Changing an antibody against an archaeal DUF1801 protein

The starting design is an antibody Fv that lays its long third heavy-chain loop across a DUF1801 domain-containing protein from Archaea. Every structure here is modelled, and every shift in binding is a computed judgement of that model, with nothing measured.

Target: MNQGDSMKNESLLSIWIEAKEVIEPLCEGLPVLTDEPGDWRVETPSGRPFITLRIQKSHVGLYLLPMYYHPHIRPQSMDAYLKGKSTFRFVRTKPLPVDGIQDIIERARAMIGTY

Starting design: VH: QVQLQESGPGLVKPSETLSLTCTVSGGSVSSSSAIWGWIRQPPGKGLEWIGSINGGGITNYNPSLKSRVTISVDTSKNQFSLKMNSMTAADTAVYYCAREDIAGFDDDTVEDFEIEFYWGQGTLVTVSS VL: QSALTQPPSVSGAPGQRVAISCTGSSASLGDHYRVHWYQQLPRTAPKLLIYGNDILASGVPDRFSGSQSGTSASLVITGLQPEDEADYFCQSMTNGANPVVFGTGTKVTVL

A model of the two together, with the target as the first chain:
Amino acid sequence: MNQGDSMKNESLLSIWIEAKEVIEPLCEGLPVLTDEPGDWRVETPSGRPFITLRIQKSHVGLYLLPMYYHPHIRPQSMDAYLKGKSTFRFVRTKPLPVDGIQDIIERARAMIGTY
Amino acid sequence: QVQLQESGPGLVKPSETLSLTCTVSGGSVSSSSAIWGWIRQPPGKGLEWIGSINGGGITNYNPSLKSRVTISVDTSKNQFSLKMNSMTAADTAVYYCAREDIAGFDDDTVEDFEIEFYWGQGTLVTVSS
Amino acid sequence: QSALTQPPSVSGAPGQRVAISCTGSSASLGDHYRVHWYQQLPRTAPKLLIYGNDILASGVPDRFSGSQSGTSASLVITGLQPEDEADYFCQSMTNGANPVVFGTGTKVTVL
């Protein structure tokens, strides 16, 4: 594996780090499958995907399987960052929505065991 | 591509236990994102979900069948299995194994993840004296 | 628990539009549930058409579409073709005590 395969855009590393710093304390006690710069993946205790935070070519992606199964947990404040049904995208030209991220992760954690 | 194949007896006597196995190829039964299921279809009738097991070993069963059903995984053989006790003629059906999984986390051309579903070909189980 | 209700059959001529309803209750199909649709050709396993209410599975033609509102979901086939003659089943994805429920099935006949 070379660096290009794991981190598509090094210029996004600072927002990836900032997002991880917001999210990681809310995932305390959950298994971490992947913990690499630009690719952080957290599972439920039973091994189901919970969160993936990944640098993509043009954005940082936050992927939430709990939100796919329980779309009502999404706060309205996160609508501007939503792509598809279960993914948020962050870019350097928009502020990171710290309060919204905290809210959605807390709600998603309540869904563990229901999907 | 993942493929599923059911195996087991085609004939079971009343009151005996059905034991079916689903062999997984092209993927791992231990996948953390996968749900492995059993569904049945009596001849000429609709589909009935029996139960499922996920990659972490969490089972979930149809409440009407729960008292006589066990689903398990054998990682060494890349298989998952169904046992159903106390078979009756009403249990005659085609039995399918199935897989639900997620994909697309690593592909930024996909707007969201995709849910993948695969079904085995099905195996007829007849319960007869 | 009780199955989701579908009409036993619908029919249409080639090129026409047909719709298949899938009706449940708040306990079996509601705003928090996701509905999948399957096509089952004779003597074959079901094949996924639509997942998550309205997302086409890979390789499925866009003349198939799905929607969900309240305790009802719908599969629509436009431009009906002879190969669409099959049985169609809805399935709700569980959120709670009833983890998976299938519909009663609908036979589509192409006239």
């Amino acid at each position: 594996m070379n660096q290009g395969d794991s981190m598509k855009n090094e210029s996004l590393l600072s927002i990836w780090i900032e997002a991880k710093e917001v999210i990681e304390p809310l995932c305390e006690g959950l298994p971490v499958l992947t913990d690499e710069p630009g690719d952080w993946r957290v599972e439920t205790p039973s091994g189901r995907p919970f969160i993936t935070l990944r640098i993509q070519k043009s954005h940082v992606g936050l992927y939430l399987l709990p939100m796919y199964y329980h779309p009502h947990i999404r706060p309205q404040s996160m609508d501007a960052y939503l792509k598809g049904k279960s993914t948020f995208r962050f870019v350097r030209t928009k502020p990171l929505p710290v309060d919204g991220i905290q809210d959605i992760i807390e709600r998603a954690r309540a869904m563990i065991g229901t999907y | 591509q993942v493929q599923l194949q059911e195996s087991g007896p085609g004939l079971v006597k009343p009151s005996e236990t059905l034991s079916l196995t689903c062999t997984v190829s092209g993927g791992s039964v231990s996948s953390s994102s996968a749900i492995w299921g059993w569904i049945r279809q009596p001849p000429g009738k609709g589909l009935e979900w029996i139960g499922s097991i996920n990659g972490g070993g969490i089972t979930n069963y149809n409440p009407s069948l729960k008292s006589r059903v066990t689903i398990s995984v054998d990682t060494s053989k890349n298989q998952f299995s169904l046992k159903m006790n106390s078979m009756t003629a009403a249990d005659t059906a085609v039995y399918y194994c199935a897989r639900e999984d997620i994909a697309g986390f690593d592909d930024d051309t996909v707007e969201d993840f995709e849910i993948e579903f695969y079904w085995g070909q099905g195996t007829l189980v007849t319960v007869s004296s | 628990q009780s199955a989701l209700t579908q009409p036993p059959s619908v029919s249409g001529a080639p090129g026409q539009r047909v719709a298949i309803s899938c009706t449940g209750s708040s306990a079996s199909l509601g705003d928090h549930y996701r509905v999948h649709w399957y096509q089952q050709l004779p003597r074959t396993a079901p094949k996924l058409l639509i997942y998550g209410n309205d997302i086409l599975a890979s390789g499925v033609p866009d003349r198939f579409s799905g929607s969900q509102s309240g305790t009802s979901a719908s599969l629509v086939i436009t431009g009906l073709q002879p190969e669409d003659e099959a049985d169609y089943f809805c399935q709700s994805m569980t959120n709670g005590a009833n983890p998976v429920v299938f519909g009663t099935g609908t036979k589509v006949t192409v006239l």

Numbering runs sequentially along each chain. On the long loop, heavy-chain Ile102, Phe105 and Phe113 cover a largely hydrophobic target patch of Pro49, Tyr63, Leu64, Leu65 and Tyr68, while heavy-chain Asp106 pairs with target Arg41 and Arg54. The other heavy-chain loops sit by target Ser46 to Arg48, and the light chain meets target Tyr68, Tyr69, His72 and Lys85. Each mutant is made from the best design so far, the incumbent, and compared with it.

Heavy-chain Ile102 rests against target Pro49 and Leu65. What follows from changing isoleucine 102 to valine?

Prediction: computed binding is about level, and the starting design stays. Valine only grazes target Leu65, but new hydrogen bonds to target Arg89 and Lys85 may compensate.

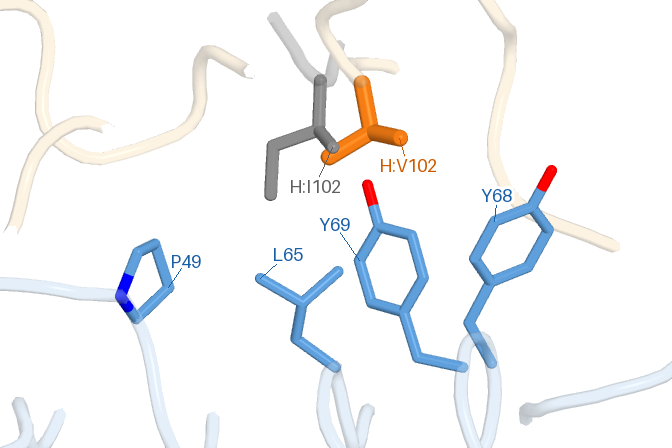
Heavy-chain isoleucine 102 to valine near target Pro49 and Leu65, with the old side chain gray, the new one orange and target residues blue. Here and below, any dashes link polar atoms that lie close in one sampled model; some don't hold up in repeat predictions, and the text doesn't count them.

Heavy-chain Phe105 lies on target Pro49 and Tyr63, and its backbone bonds to target Gln56. How does phenylalanine 105 to proline fare?

Prediction: there is little difference in computed binding, so the incumbent stands. Proline keeps only the Tyr63 contact, and its compact ring may suit the loop's bend here.

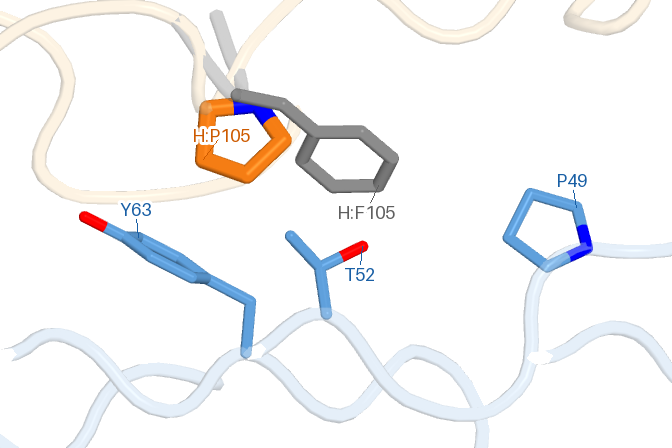
Heavy-chain phenylalanine 105 to proline, with target Pro49, Thr52 and Tyr63.

In the second heavy-chain loop, Gly56 just brushes target Ser46. What about glycine 56 to serine?

Prediction: computed binding goes up, and this mutant becomes the incumbent. Serine hydrogen-bonds to target Glu43, so a small hydroxyl donor facing a carboxylate probably helps. Contacts elsewhere rearrange too, with heavy-chain Asn54 settling against target Gly47.

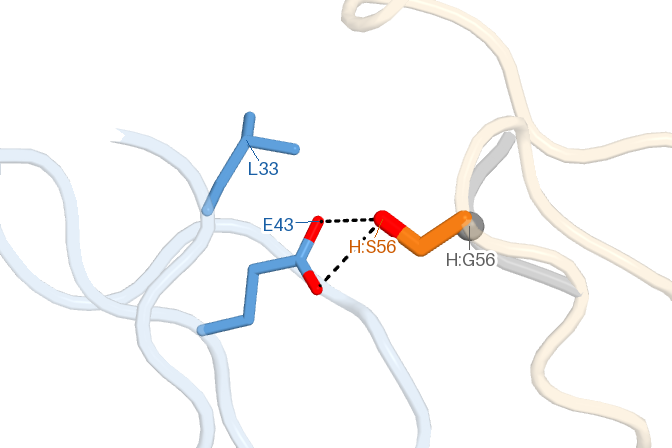
Heavy-chain glycine 56 to serine, with target Leu33 and Glu43.

Heavy-chain Val110 has only glancing contact with target Arg89. What does valine 110 to aspartate do?

Prediction: computed binding goes down sharply, and the complex cannot be placed reliably. A salt bridge might seem within reach, but another charge in this very acidic loop may disturb its shape.

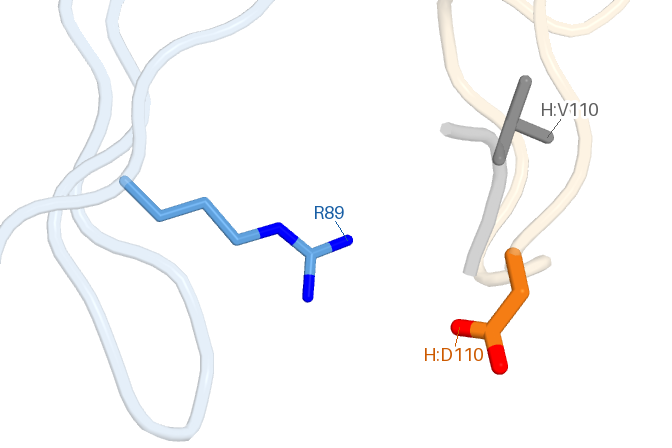
Heavy-chain valine 110 to aspartate, with target Arg89.

Its neighbour, heavy-chain Thr109, has no lasting contact with the target. And threonine 109 to aspartate?

Prediction: computed binding holds roughly steady, and the change is not kept. Aspartate skims target Arg89, while heavy-chain Asp108 gains a salt bridge to target Lys57. Position 109 is probably exposed enough to accommodate the charge.

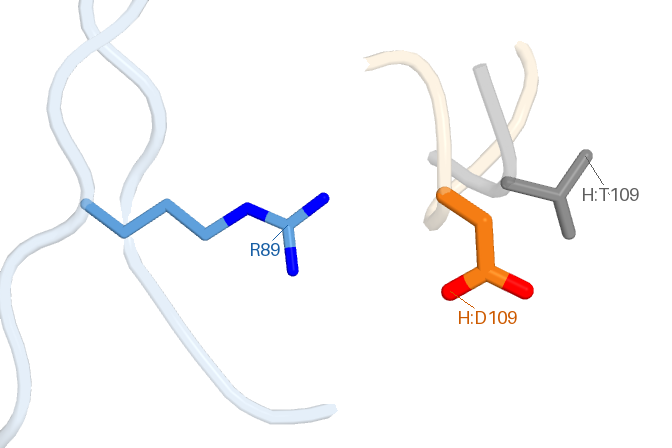
Heavy-chain threonine 109 to aspartate, with target Arg89.

Heavy-chain Asp112 nestles against target Gly84 and Lys85, hydrogen-bonding to the Lys85 backbone and to Ser86. What happens with aspartate 112 to histidine?

Prediction: down goes computed binding, by a large margin, with no dependable pose. A small carboxylate suits the hydrogen-bond donors of this target loop, and a bulkier ring probably cannot take its place.

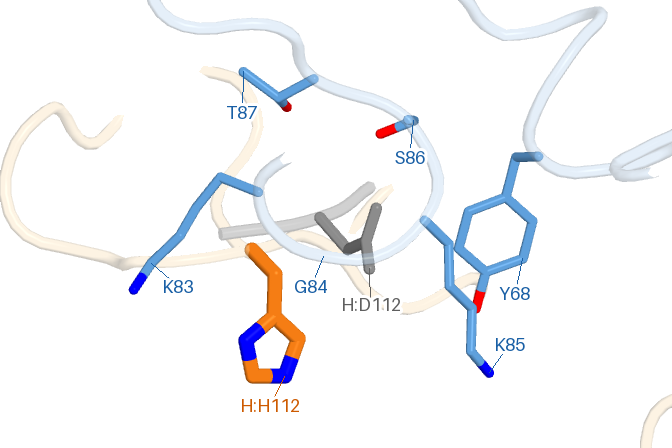
Heavy-chain aspartate 112 to histidine, with target Gly84, Lys85 and Ser86.

Light-chain Arg34 now lies along target Tyr69 and His70, hydrogen-bonding to the backbone of the first and to the second. Where does arginine 34 to phenylalanine lead?

Prediction: computed binding goes down. The ring meets target Tyr69 and Tyr115 but cannot donate hydrogen bonds, which likely matters at this polar edge. The link from heavy-chain Ser56 to target Glu43 also disappears.

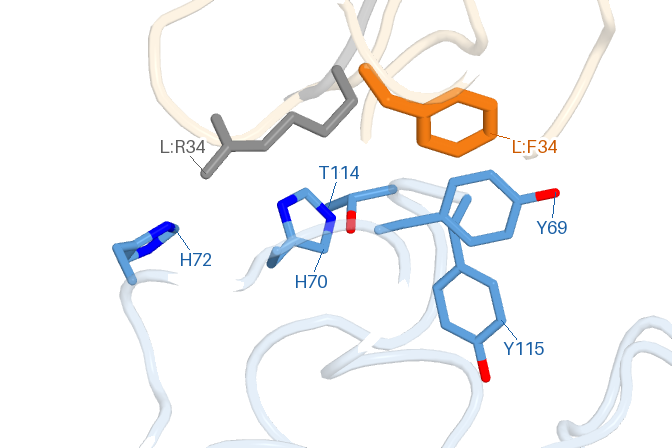
Light-chain arginine 34 to phenylalanine, with target Tyr69, His70 and Tyr115.

Heavy-chain Ile102 still sits on target Pro49 and Leu65. What of isoleucine 102 to leucine?

Prediction: for this mutant computed binding goes down. Leucine touches the same residues, but the loop loses contacts with target Arg41 and Thr87. Since valine was tolerated, branching close to the backbone may help hold the loop's shape.

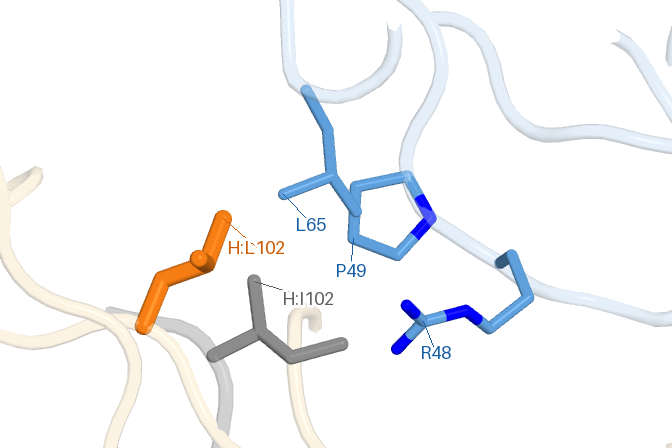
Heavy-chain isoleucine 102 to leucine, with target Arg48, Pro49 and Leu65.

In the incumbent, heavy-chain Phe105 leans on target Arg41, Thr52 and Tyr63. How about phenylalanine 105 to lysine?

Prediction: computed binding goes down steeply. Lysine makes only faint contact with target Arg54, Gln56 and Tyr63. It gives up the Tyr63 packing that proline retained, and its positive charge is probably unwelcome among the target's arginines.

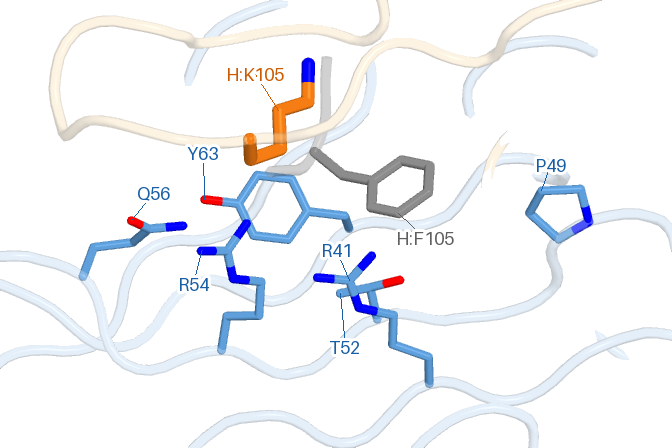
Heavy-chain phenylalanine 105 to lysine, with target Arg41, Arg54 and Tyr63.

At the base of the long loop, heavy-chain Glu100 forms a salt bridge with target Arg48. What comes of glutamate 100 to glutamine?

Prediction: computed binding goes a long way down, and the docking becomes uncertain. Glutamine has nearly the same shape without the charge, which suggests that the ion pair anchors the loop.

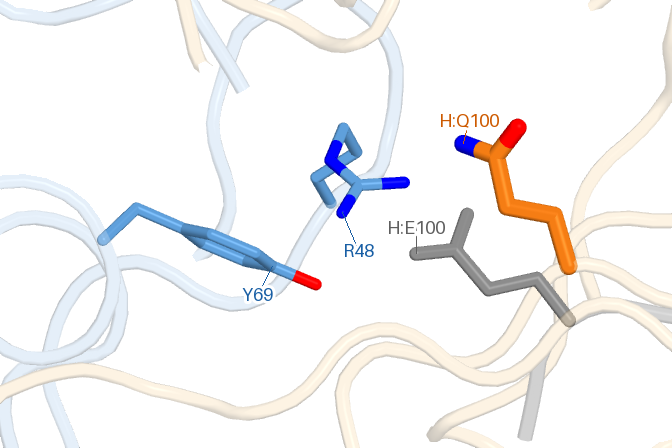
Heavy-chain glutamate 100 to glutamine, with target Arg48 and Tyr69.

Heavy-chain Ile58 fits against target Pro31, Ser46 and Gly47. What is the effect of isoleucine 58 to phenylalanine?

Prediction: computed binding goes down, and the antibody shifts on the target. The ring retains only Ser46, while heavy-chain Asn54 and Ser56 lose their bonds to target Gly47 and Glu43. It is probably too bulky for this turn.

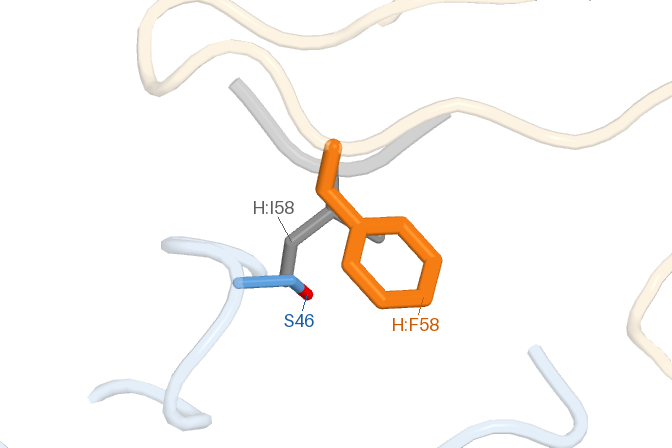
Heavy-chain isoleucine 58 to phenylalanine, with target Ser46.

In the third light-chain loop, Thr94 scarcely reaches target Gly113. What does threonine 94 to lysine bring?

Prediction: a large move down in computed binding. Lysine is just as marginal against Gly113 and no contact is clearly lost, so the contacts leave this result unexplained.

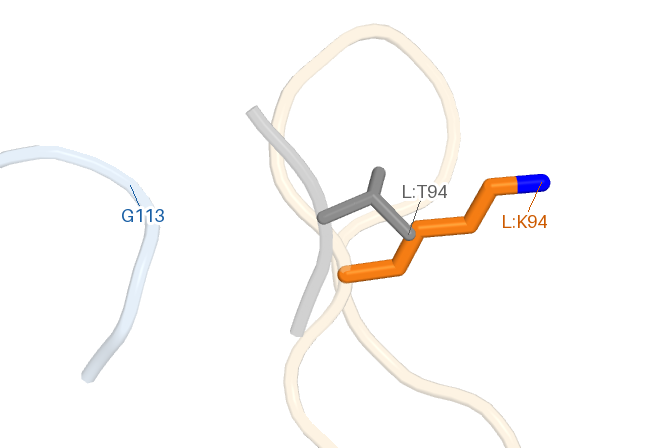
Light-chain threonine 94 to lysine, with target Gly113.

Heavy-chain Phe113 is cradled by target Tyr63, Leu64, Leu65, Tyr68 and Ser86. What happens on changing phenylalanine 113 to tyrosine?

Prediction: computed binding goes up, and this mutant takes over as incumbent, carrying Ser56 with it. Tyrosine keeps the ring's packing and adds a hydrogen bond to the backbone of target Leu65. The pocket seems to offer a polar partner just where the hydroxyl lands. The backbone of heavy-chain Gly104 also gains a bond to target Arg41.

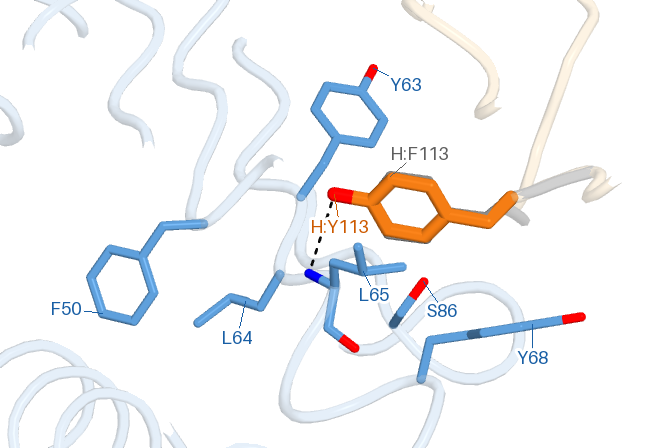
Heavy-chain phenylalanine 113 to tyrosine, with target Tyr63, Leu64, Leu65, Tyr68 and Ser86.

Heavy-chain Phe105 now rests on target Tyr63, its backbone bonded to target Arg54 and Gln56. How does phenylalanine 105 to isoleucine compare?

Prediction: computed binding goes down heavily. Isoleucine touches target Thr52 and Tyr63 and keeps the Gln56 bond, but the loop's backbone bonds from positions 104 and 105 to target Arg41 and Arg54 vanish. Given that proline was tolerated in an earlier design, local loop shape may matter more than hydrophobicity alone.

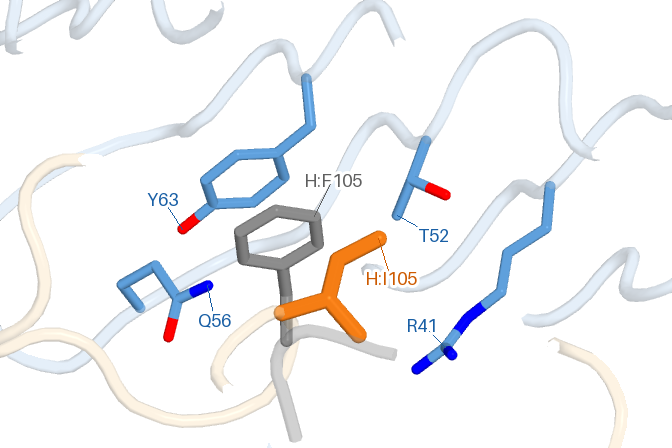
Heavy-chain phenylalanine 105 to isoleucine, with target Arg41, Thr52, Gln56 and Tyr63.

Heavy-chain Ile115 lightly touches target Leu65, Tyr68 and Tyr69. What about isoleucine 115 to phenylalanine?

Prediction: computed binding goes far down. The ring does settle against both tyrosines, but heavy-chain Ile102 leaves target Leu65 and heavy-chain Ser56 leaves target Glu43. The extra bulk may lever other parts of the interface apart.

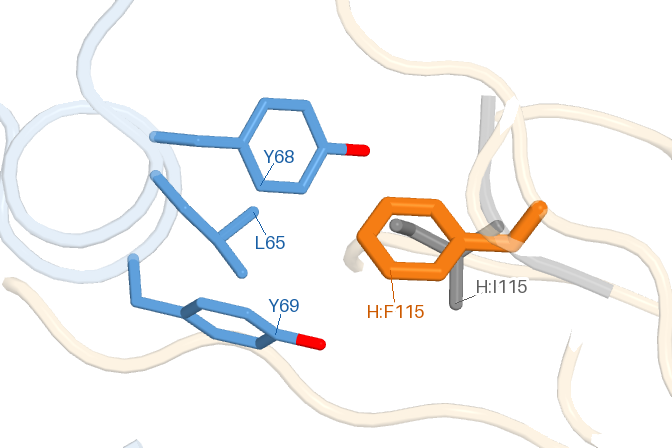
Heavy-chain isoleucine 115 to phenylalanine, with target Leu65, Tyr68 and Tyr69.

Heavy-chain Asp107 holds no consistent contact with the target. What follows from aspartate 107 to serine?

Prediction: computed binding goes down as the pose moves. Serine's backbone bonds to target Arg54, but heavy-chain Asn54 loses its hold on target Glu43 and Gly47. The aspartate may help set the loop's shape without touching the target.

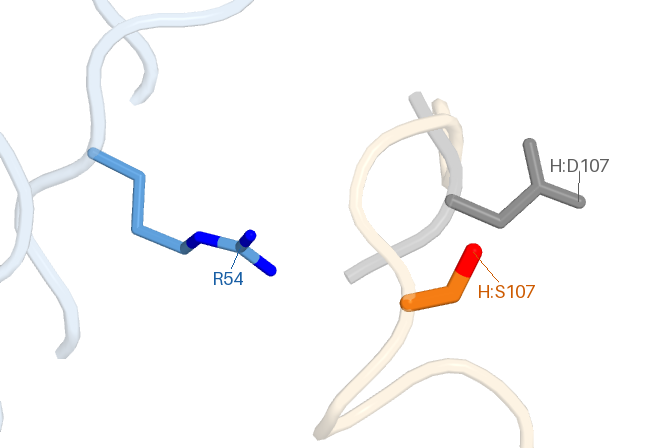
Heavy-chain aspartate 107 to serine, with target Arg54.

The best design overall carries two heavy-chain changes, glycine 56 to serine and phenylalanine 113 to tyrosine. Its computed binding is far above that of the start, though the modelled interface is only moderately certain.

Final design: VH: QVQLQESGPGLVKPSETLSLTCTVSGGSVSSSSAIWGWIRQPPGKGLEWIGSINGSGITNYNPSLKSRVTISVDTSKNQFSLKMNSMTAADTAVYYCAREDIAGFDDDTVEDYEIEFYWGQGTLVTVSS VL: QSALTQPPSVSGAPGQRVAISCTGSSASLGDHYRVHWYQQLPRTAPKLLIYGNDILASGVPDRFSGSQSGTSASLVITGLQPEDEADYFCQSMTNGANPVVFGTGTKVTVL

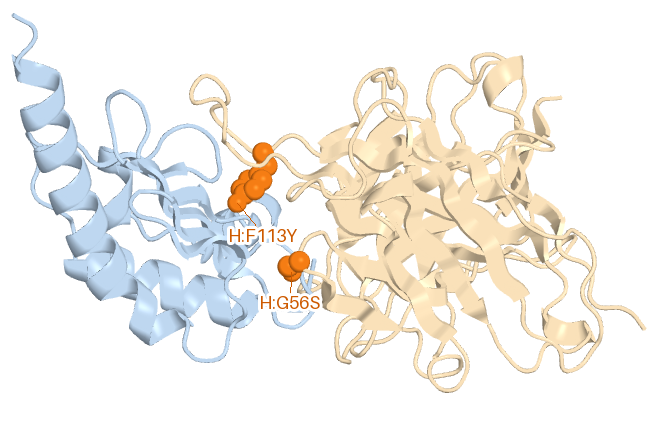
The whole final complex, with the target pale blue, the antibody pale orange and the side chains that differ from the start as orange spheres.

What does this target want from a binder? The predictions favor hydrogen bonds added with little extra bulk: serine at heavy-chain 56 facing target Glu43, and tyrosine at heavy-chain 113 filling the pocket by target Leu65. They favor keeping heavy-chain Glu100 for target Arg48, heavy-chain Asp112 for the target loop around Lys85, and light-chain Arg34 for target Tyr69 and His70. Heavy-chain 102 does best with isoleucine or valine, and heavy-chain 105 with phenylalanine or proline against target Tyr63.

The predictions argue against phenylalanine at heavy-chain 58 or 115, leucine at 102, and lysine or isoleucine at 105. They also caution against treating lightly engaged positions as free: heavy-chain 109 accepts aspartate, but heavy-chain Asp107, heavy-chain Val110 and light-chain Thr94 are each better kept than given the replacements tried here.